A minibinder against a bacterial nucleotidyltransferase domain

The starting design is an 89-residue minibinder that lays the face of a four-stranded sheet against its target, a bacterial nucleotidyltransferase domain-containing protein. All the structures and binding effects described here are computed predictions, and none has been measured.

Target sequence: MAEKRTSIKKIAQTYVAALKKSHIHVLKAYLFGSYAQHRFSENSDIDIAIVSNDFSGNRFSDRRLIVPLRRSIDKRIDPLPYRPEDFNESDPLVSAILKTGIQIDQ

Starting binder sequence: QNIKIELKDKDYYVKYVFVNVNGNRYTVYVYLKKKDRKLEFSKEEAKKIIEKIKKILEKQGFKVKGVKYVIEPDGLDIQVQLISLKINQ

Here is the predicted structure of the unmutated complex.
């Protein structure tokens, strides 16, 4: 189903709210990738960067904390966890997120 | 970098490769996605991909200490723990 950017933004907001209910203290969240650039299809991921001190810094285990929460919301959600010190512009992906991403209200 | 090139396949692609370095210990994270979002990775397919990754890394001078993986809907997360067999200076 083709969806408007506003609808995808609401899905992302719902996911961030679910993270907070699961006791993840979200410092920042950004929608990025193809959806943030108005280029999406029914197969597009909803890419969300999540910044929190609750993450360990091990990307594998940190995703196990947050990926299952998408099941009740939208299976296209693809979250990428970051500790605050890792979410900086020296990382090319983070730089792209900060330039083209949409910050999600908390 | 070589992981993305050597793992190219008609049925899946590598979305991310991340590397964390702590001394001579390396942790590599590989996230793969199915090109057809209706398909899922099988356990057999995941094991074949893991063997390819291990071979790539061993050729680069690493010893594989452990591998974890999880099959997600339309996705595959892999963590490879490595030790460099020799620390350069």
């Amino acid at each position: 189903m083709a969806e408007k950017r506003t609808s995808i933004k609401k899905i992302a907001q719902t996911y961030v709210a679910a993270l907070k209910k699961s006791h993840i203290h979200v410092l920042k969240a950004y929608l990025f990738g193809s959806y943030a650039q108005h280029r999406f299809s029914e197969n597009s991921d909803i890419d969300i960067a999540i910044v929190s001190n609750d993450f360990s810094g091990n990307r594998f285990s940190d995703r196990r904390l947050i990926v299952p929460l998408r099941r009740s919301i939208d299976k296209r959600i693809d979250p990428l966890p970051y500790r605050p010190e890792d979410f900086n512009e020296s990382d090319p992906l983070v730089s792209a997120i900060l330039k083209t991403g949409i910050q999600i209200d908390q | 970098q070589n992981i993305k090139i050597e793992l190219k396949d008609k049925d899946y692609y590598v979305k991310y490769v991340f590397v964390n370095v702590n001394g001579n210990r390396y942790t590599v994270y590989v996230y793969l996605k199915k090109k057809d979002r209706k398909l899922e990775f099988s356990k057999e397919e995941a094991k074949k991909i893991i063997e390819k990754i291990k071979k790539i890394l061993e050729k680069q001078g690493f010893k594989v200490k452990g591998v974890k993986y999880v099959i997600e809907p339309d996705g595959l997360d892999i963590q490879v723990q490595l030790i460099s067999l020799k620390i350069n200076q």

One side of the sheet meets a basic helix of the target. The binder's D77 forms salt bridges with target R63 and R64, and its E72 with R64 and R70. The target's F60 is surrounded by binder Y29, K68, V70, D77 and Q79, while binder Y31 lies against R63. The other side meets an acidic patch, where binder K15 pairs with target D45, D47 and D78, K33 with D78, and R37 with D45. Binder Y16 and F18 both rest on the target's L80.

In each round, a script makes substitutions in the working design, the best one so far, and the variant is compared with it.

1. Introduced into the starting design, Y29R and R37K produce a large predicted loss in binding. Binder Y29 had lain against target N58, R59 and F60, and R37 had engaged D45 and the backbone of N43. The variant cannot be placed reliably, so its contacts are unknown. An arginine beside the target's R59 may be repelled, and lysine offers fewer hydrogen-bonding options than arginine. Neither substitution is kept.

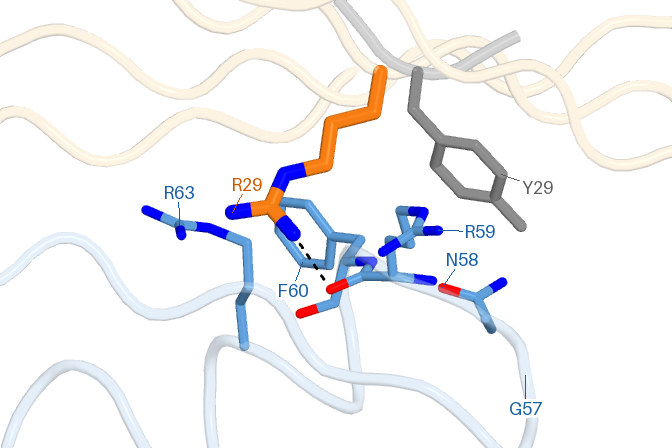
Y29R near target N58, R59 and F60, with the old side chain in gray, the new one in orange and the target's residues in blue. Each close-up shows one of several predicted models, with close polar atoms joined by dashes; the description keeps to bonds found in a majority of the models.

2. The V70A, P73G mutant should bind the target more avidly than the working design. Alanine keeps the valine's contacts with target F60 and R64, while glycine gives up the proline's glancing touch on target R70. Binder K33 switches from the target's D78 to D45, R37 adds contacts with S44 and R76, and E72 loses its bridge to R64. A smaller side chain and a more flexible loop may let the sheet settle differently, though their shares cannot be separated. Both are carried forward.

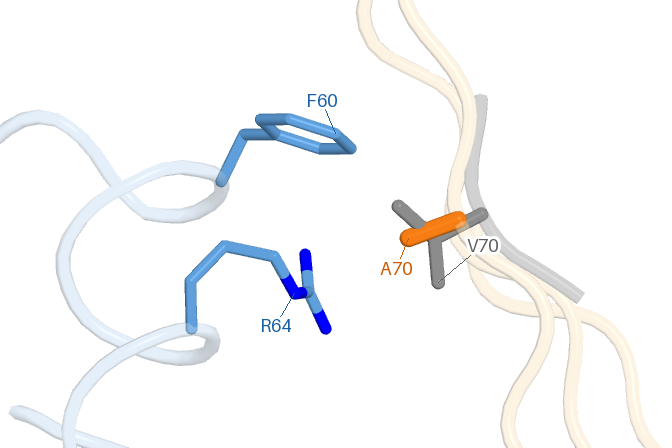
V70A beside the target's F60 and R64.

3. Given Y12F, Y29F and K47L, the model would expect essentially unaltered binding. Binder positions 12 and 47 make no lasting contact with the target. Without its hydroxyl, the ring at 29 stays against target R59 and F60 and exchanges N58 for R63, while binder F18 loses touch with L93. The hydroxyl looks dispensable, but the working design stays as it is.

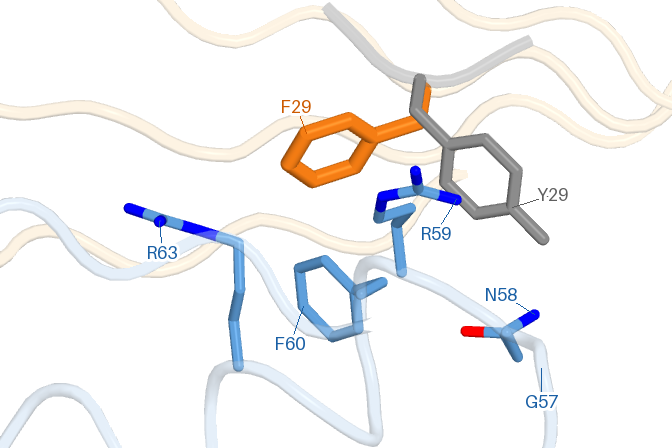
Y29F among target N58, R59, F60 and R63.

4. Following E40K, E72D and D77R, the complex is predicted to be much less stable. Binder D77 had paired with target R63 and R64, whereas arginine puts a positive charge beside R63. Binder E72 had touched target V67, made a backbone hydrogen bond with R70 and paired with R71; the shorter aspartate manages only a salt bridge to R70. Position 40 is away from the interface. The charge reversal is the likeliest cause, and the set is discarded.

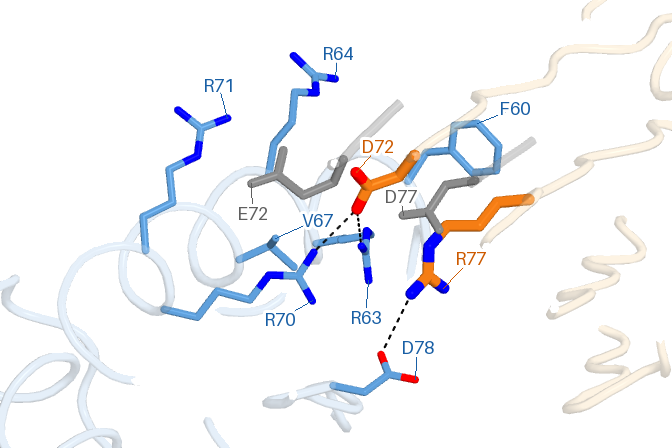
D77R and E72D facing target F60, R63, R64, V67, R70 and R71.

5. Together, L7I, Y29F and Q79S produce a predicted gain in binding. Binder F29 again lies against target R59, F60 and R63. Serine at 79 keeps the contact with F60 but drops the glutamine's hydrogen bond to N58, and position 7 does not engage the target. The contacts offer no obvious explanation. Since Y29F was part of a neutral set in round 3, a smaller neighbor for F60 or an internal effect of I7 may be responsible. All three enter the working design.

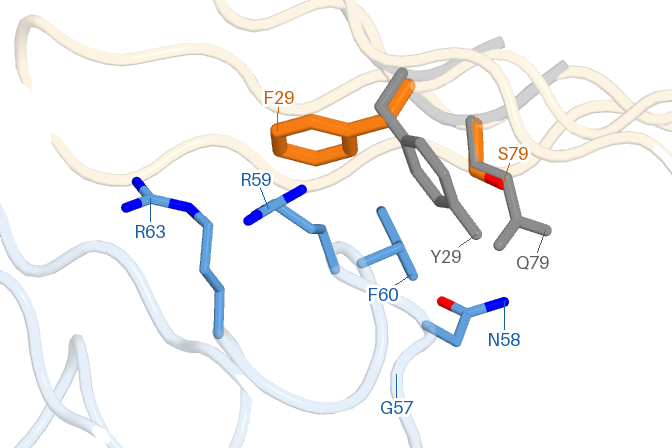
Y29F and Q79S near target N58, R59, F60 and R63.

6. The E72D, D77R mutant should bind far less avidly than the updated working design. As before, binder D72 reaches only the target's R70, R77 sits unfavorably close to R63, and A70 loses contact with R64. The penalty therefore does not require E40K, and it probably reflects a poorer match to the basic helix. The pair is rejected.

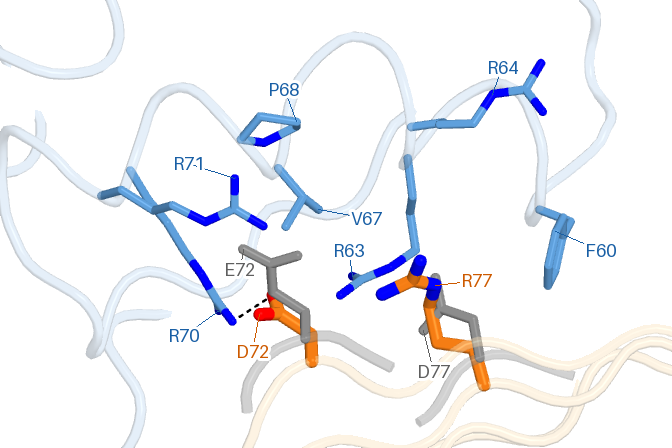
D77R and E72D alongside target R63, R64, V67, R70 and R71.

7. With F18Y, D74A and D77E, the model expects diminished binding. Binder Y18 gains a hydrogen bond to target R59 but leaves L80. E77 preserves the salt bridges to R63 and R64, yet no longer nestles against R64. Alanine at 74 removes an acid from the vicinity of target D45, which ought to help. Any such benefit seems outweighed by the poorer packing, and none of these is retained.

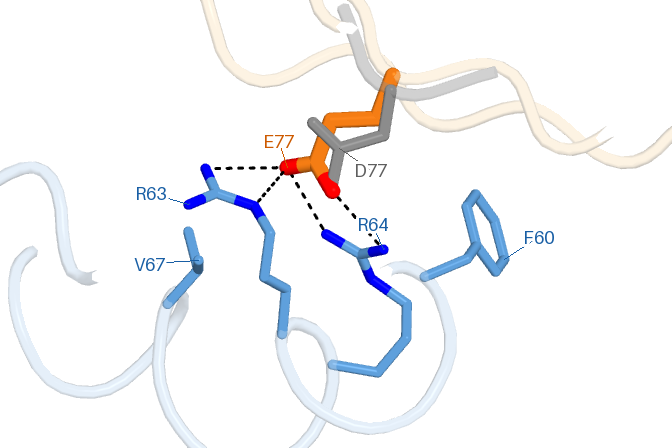
D77E beside target F60, R63 and R64.

8. After K33V, D74E and S79I, the modelled complex is less stable. Valine forfeits the salt bridge from binder K33 to target D45. E74 finds a new one with the target's R70, and I79 touches F60 as the serine did. The new ion pair is not enough, perhaps because the lysine matters more or because isoleucine crowds F60. The working design is unchanged.

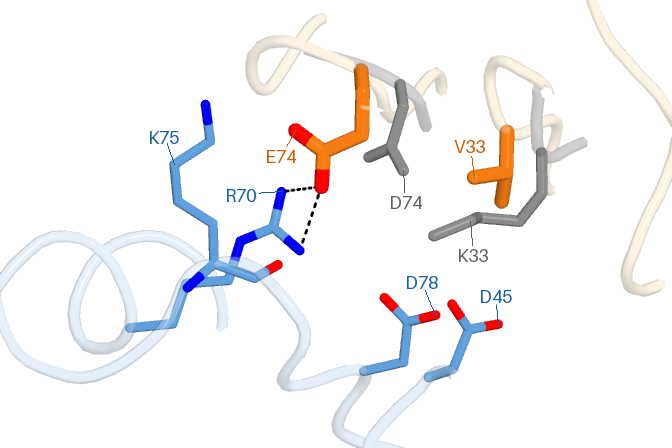
D74E and K33V with target D45, R70, K75 and D78.

9. Introducing Y16H, D36K and D77I produces a loss in predicted binding. The binder's Y16 had covered target L80 and L93, which the smaller, more polar histidine only grazes. I77 still contacts F60 and R63 but cannot form salt bridges, and binder E72 shifts from R71 to R63. Position 36 just brushes target N43 either way. Both the lost hydrophobic cover and the lost charge could contribute, and the variant is dropped.

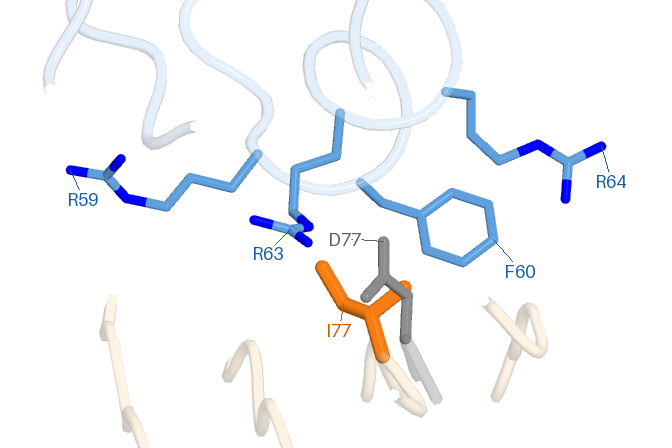
D77I near target R59, F60, R63 and R64.

10. The K15L, D77K mutant is expected to bind far less avidly, and it has no dependable placement on the target. Leucine removes the charge with which binder K15 engaged target D45, D47 and D78, while lysine reverses the charge that faced R63 and R64. Spoiling both sides of the interface at once would plausibly have this effect. Neither change is kept.

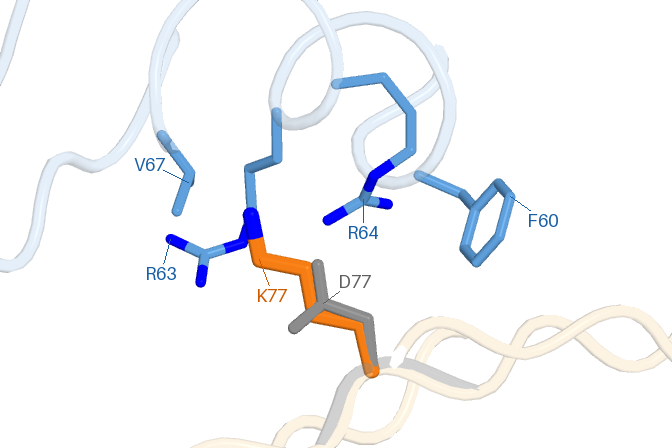
D77K by target F60, R63 and R64, with the variant laid onto the earlier design's pose.

11. Given K15F, F29K and D36H, the model would expect greatly diminished binding. Again no convincing bound arrangement emerges. Phenylalanine cannot replace binder K15's salt bridges, and lysine at 29 trades the ring that lay against target R59, F60 and R63 for a charge those arginines should repel. Binder D36 had hardly any contact to lose. D77 is intact here, so it evidently cannot hold the interface alone. The set is rejected.

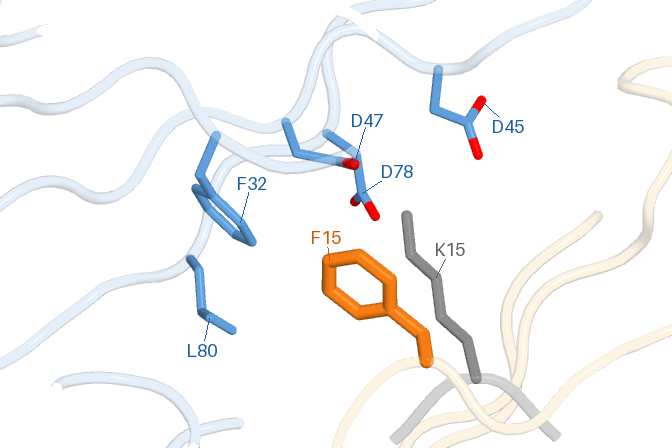
K15F among target F32, D45, D47, D78 and L80.

12. Following F29Q and D77E, the complex is computed to be less stable. Binder Q29 hydrogen-bonds to target N58 but abandons the ring's contacts with R59, F60 and R63. E77 behaves as in round 7, keeping its salt bridges while losing the close fit against R64. A polar contact seems a poor exchange for aromatic surface, though the longer acid may share the blame. Both are discarded.

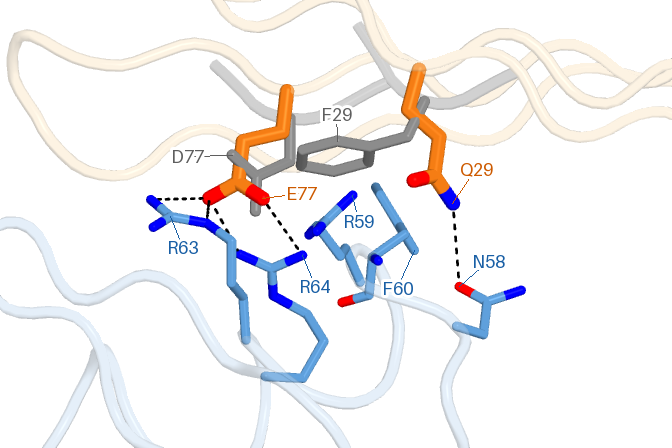
D77E and F29Q with target N58, R59, F60, R63 and R64.

13. Placed in the working design, K33A, A70L and D77N produce a predicted loss in binding. Binder A33 cannot reach target D45, and the hydrogen bond from binder Y31 to target D78 disappears. N77 hydrogen-bonds to R63 but makes no salt bridges, suggesting that aspartate's shape is insufficient without its charge. L70 meets the same F60 and R64 as alanine, so its bulk brings no new partner. The working design stands.

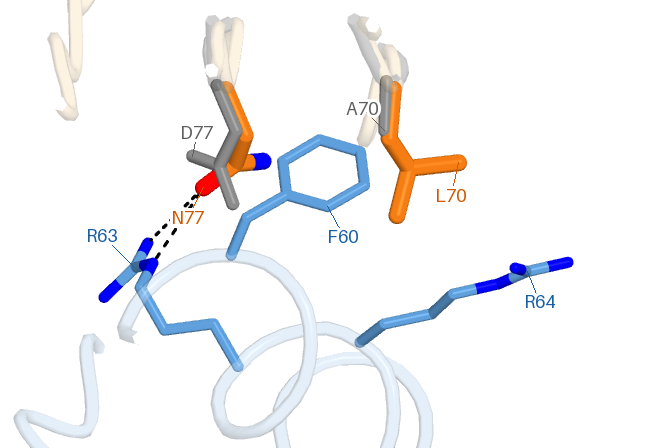
D77N and A70L against target F60, R63 and R64.

14. The Y31F, K68E, D77R mutant should bind much less avidly. Binder F31 stays against target R63 but loses the tyrosine's contact and hydrogen bond with D78, while E68 touches F60 as the lysine did. R77 finds a salt bridge to target D78, yet remains close to the like charge of R63. Arginine at 77 now accompanies a large loss without E72D, which strengthens the case against it. Nothing is carried forward.

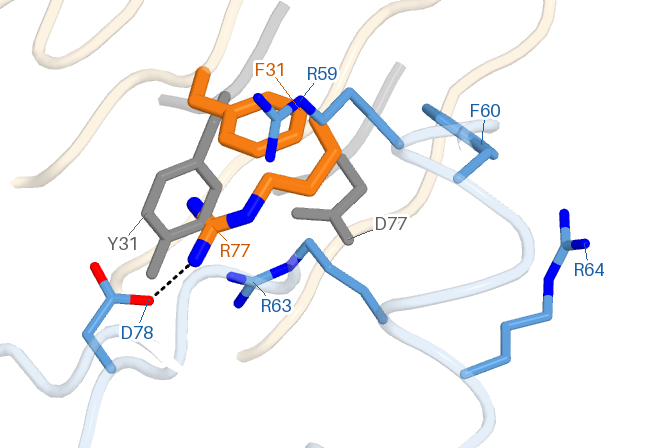
D77R and Y31F near target F60, R63, R64 and D78.

15. For K33P and K68L, the model expects sharply diminished binding. Binder L68 maintains the contact with target F60, but P33 loses the salt bridge to D45. Binder Y16 also leaves L80, and Y31 loses its hydrogen bond to D78. The drop exceeds those of the variants with valine or alanine at 33, possibly because proline lacks a backbone NH and distorts the strand. The pair is rejected.

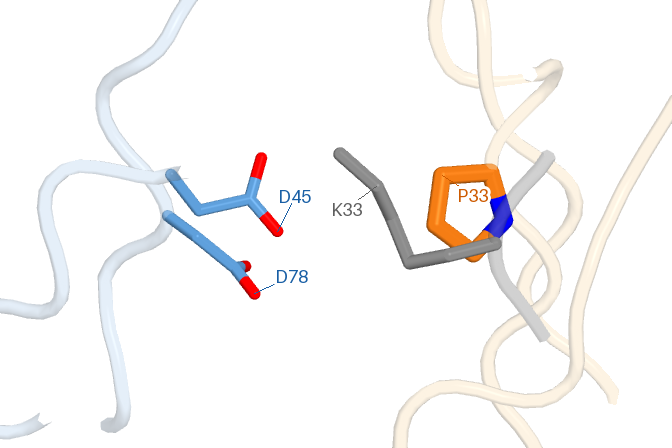
K33P opposite the target's D45 and D78.

16. With K15R and S79K, the predicted complex is less stable. Binder R15 retains the salt bridges to target D45, D47 and D78, and K79 still touches F60, so the contacts do not explain the loss. The broader guanidinium may fit the acidic patch less well, or a long cation at 79 may be unwelcome near the basic helix. Neither is adopted.

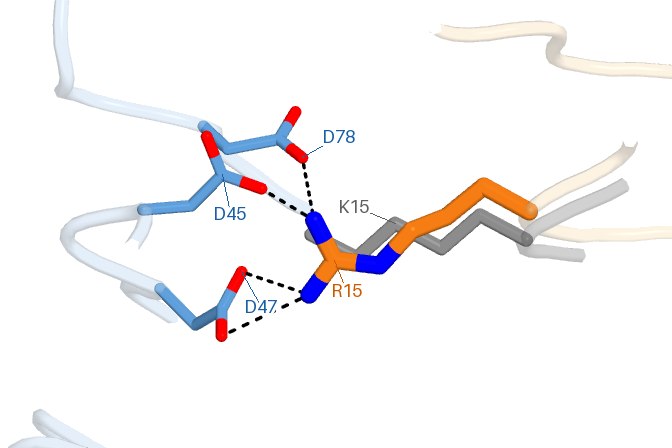
K15R with the target's D45, D47 and D78.

17. Introduced together, Y31H, E72M and D77T produce a loss in modelled binding. Binder H31 hydrogen-bonds to both target R63 and D78. M72, however, keeps only the contact with V67, losing R70 and R71, and T77 keeps only F60. Stripping these acids from the surface facing the target's arginines probably costs more than the histidine can return. The variant is set aside.

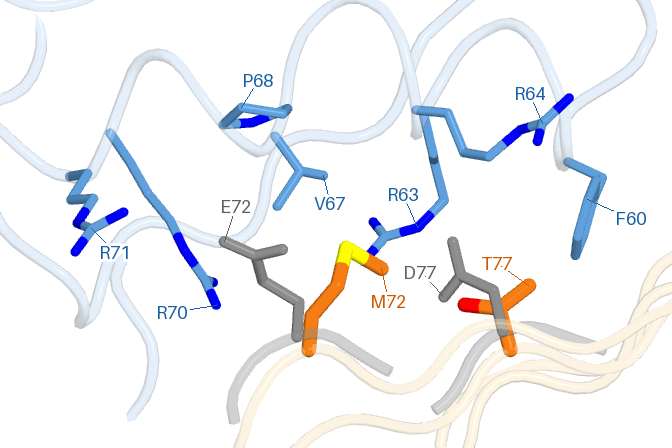
E72M and D77T along target F60, R63, R64, V67, R70 and R71.

18. The V14I, E40S, K65V mutant should bind about as well as the working design. None of these binder positions makes a sustained contact with the target before or after substitution, which fits the neutral result. They are not carried forward.

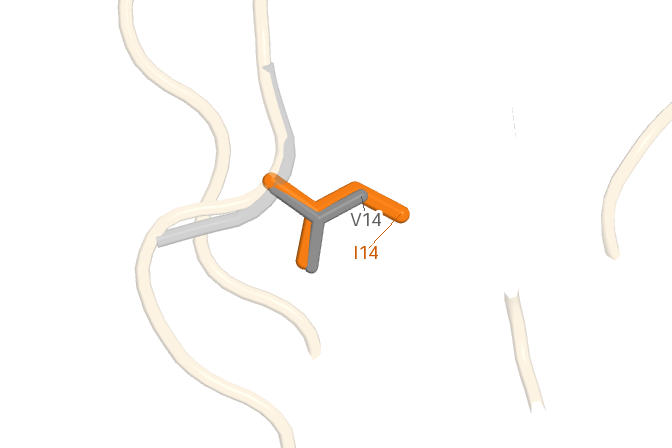
V14I, with no target residue close enough to be drawn.

19. Given F29Y and S79A, the model would expect practically unaltered binding. The restored tyrosine lies against target N58, R59 and F60, and A79 keeps the contact with F60, although binder Y31 loses its hold on D78. Either ring appears to serve at 29, and the serine hydroxyl at 79 seems unnecessary. The working design is retained.

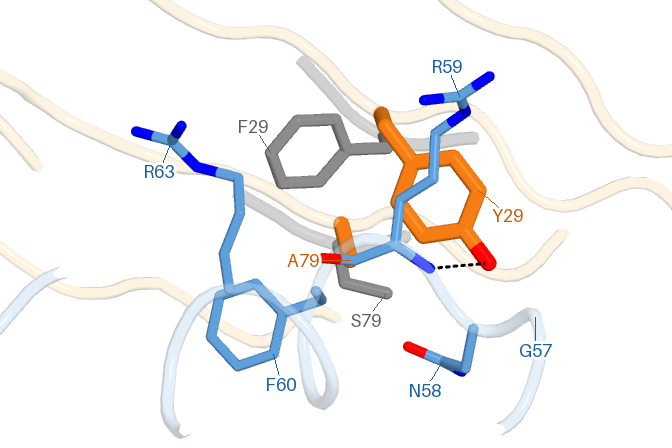
F29Y and S79A near target N58, R59, F60 and R63.

The best design overall is the one from round 5, carrying L7I, Y29F, V70A, P73G and Q79S. It is predicted to bind far better than the starting design, and its interface is modelled with confidence.

Final binder sequence: QNIKIEIKDKDYYVKYVFVNVNGNRYTVFVYLKKKDRKLEFSKEEAKKIIEKIKKILEKQGFKVKGVKYAIEGDGLDISVQLISLKINQ

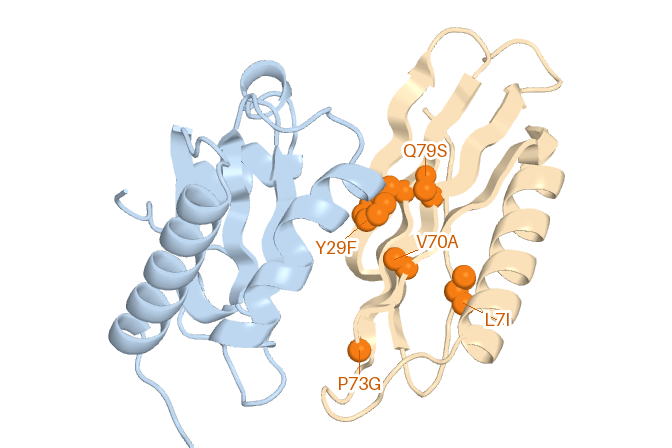
The whole final complex, with the target in pale blue, the binder in pale orange and the side chains that differ from the start as orange spheres.

The predictions favor a binder that matches both charged regions of this target, although substitutions always came in groups and each position's role is inferred. Toward the target's acidic patch at D45, D47 and D78, they favor lysine at binder 15, supported by K33 and R37. Toward the basic helix, they favor aspartate at 77 for target R63 and R64, and glutamate at 72, long enough to reach R71. Every variant that replaced D77 fared worse, even those with glutamate.

Between these charges, the preference is for aromatic rings: binder Y16 and F18 over target L80, phenylalanine or tyrosine at 29 against R59 and F60, and Y31 between R63 and D78. Small residues suit the rim of the target's F60, with alanine at binder 70 and serine or alanine at 79, and glycine at 73 accompanies the gain from alanine at 70.

The changes most strongly disfavored are a positive charge at binder 29 or 77, a hydrophobic residue in place of K15, and proline in the strand at 33. New hydrogen bonds or salt bridges do not improve predicted binding in variants that also give up the existing packing or charge pairs.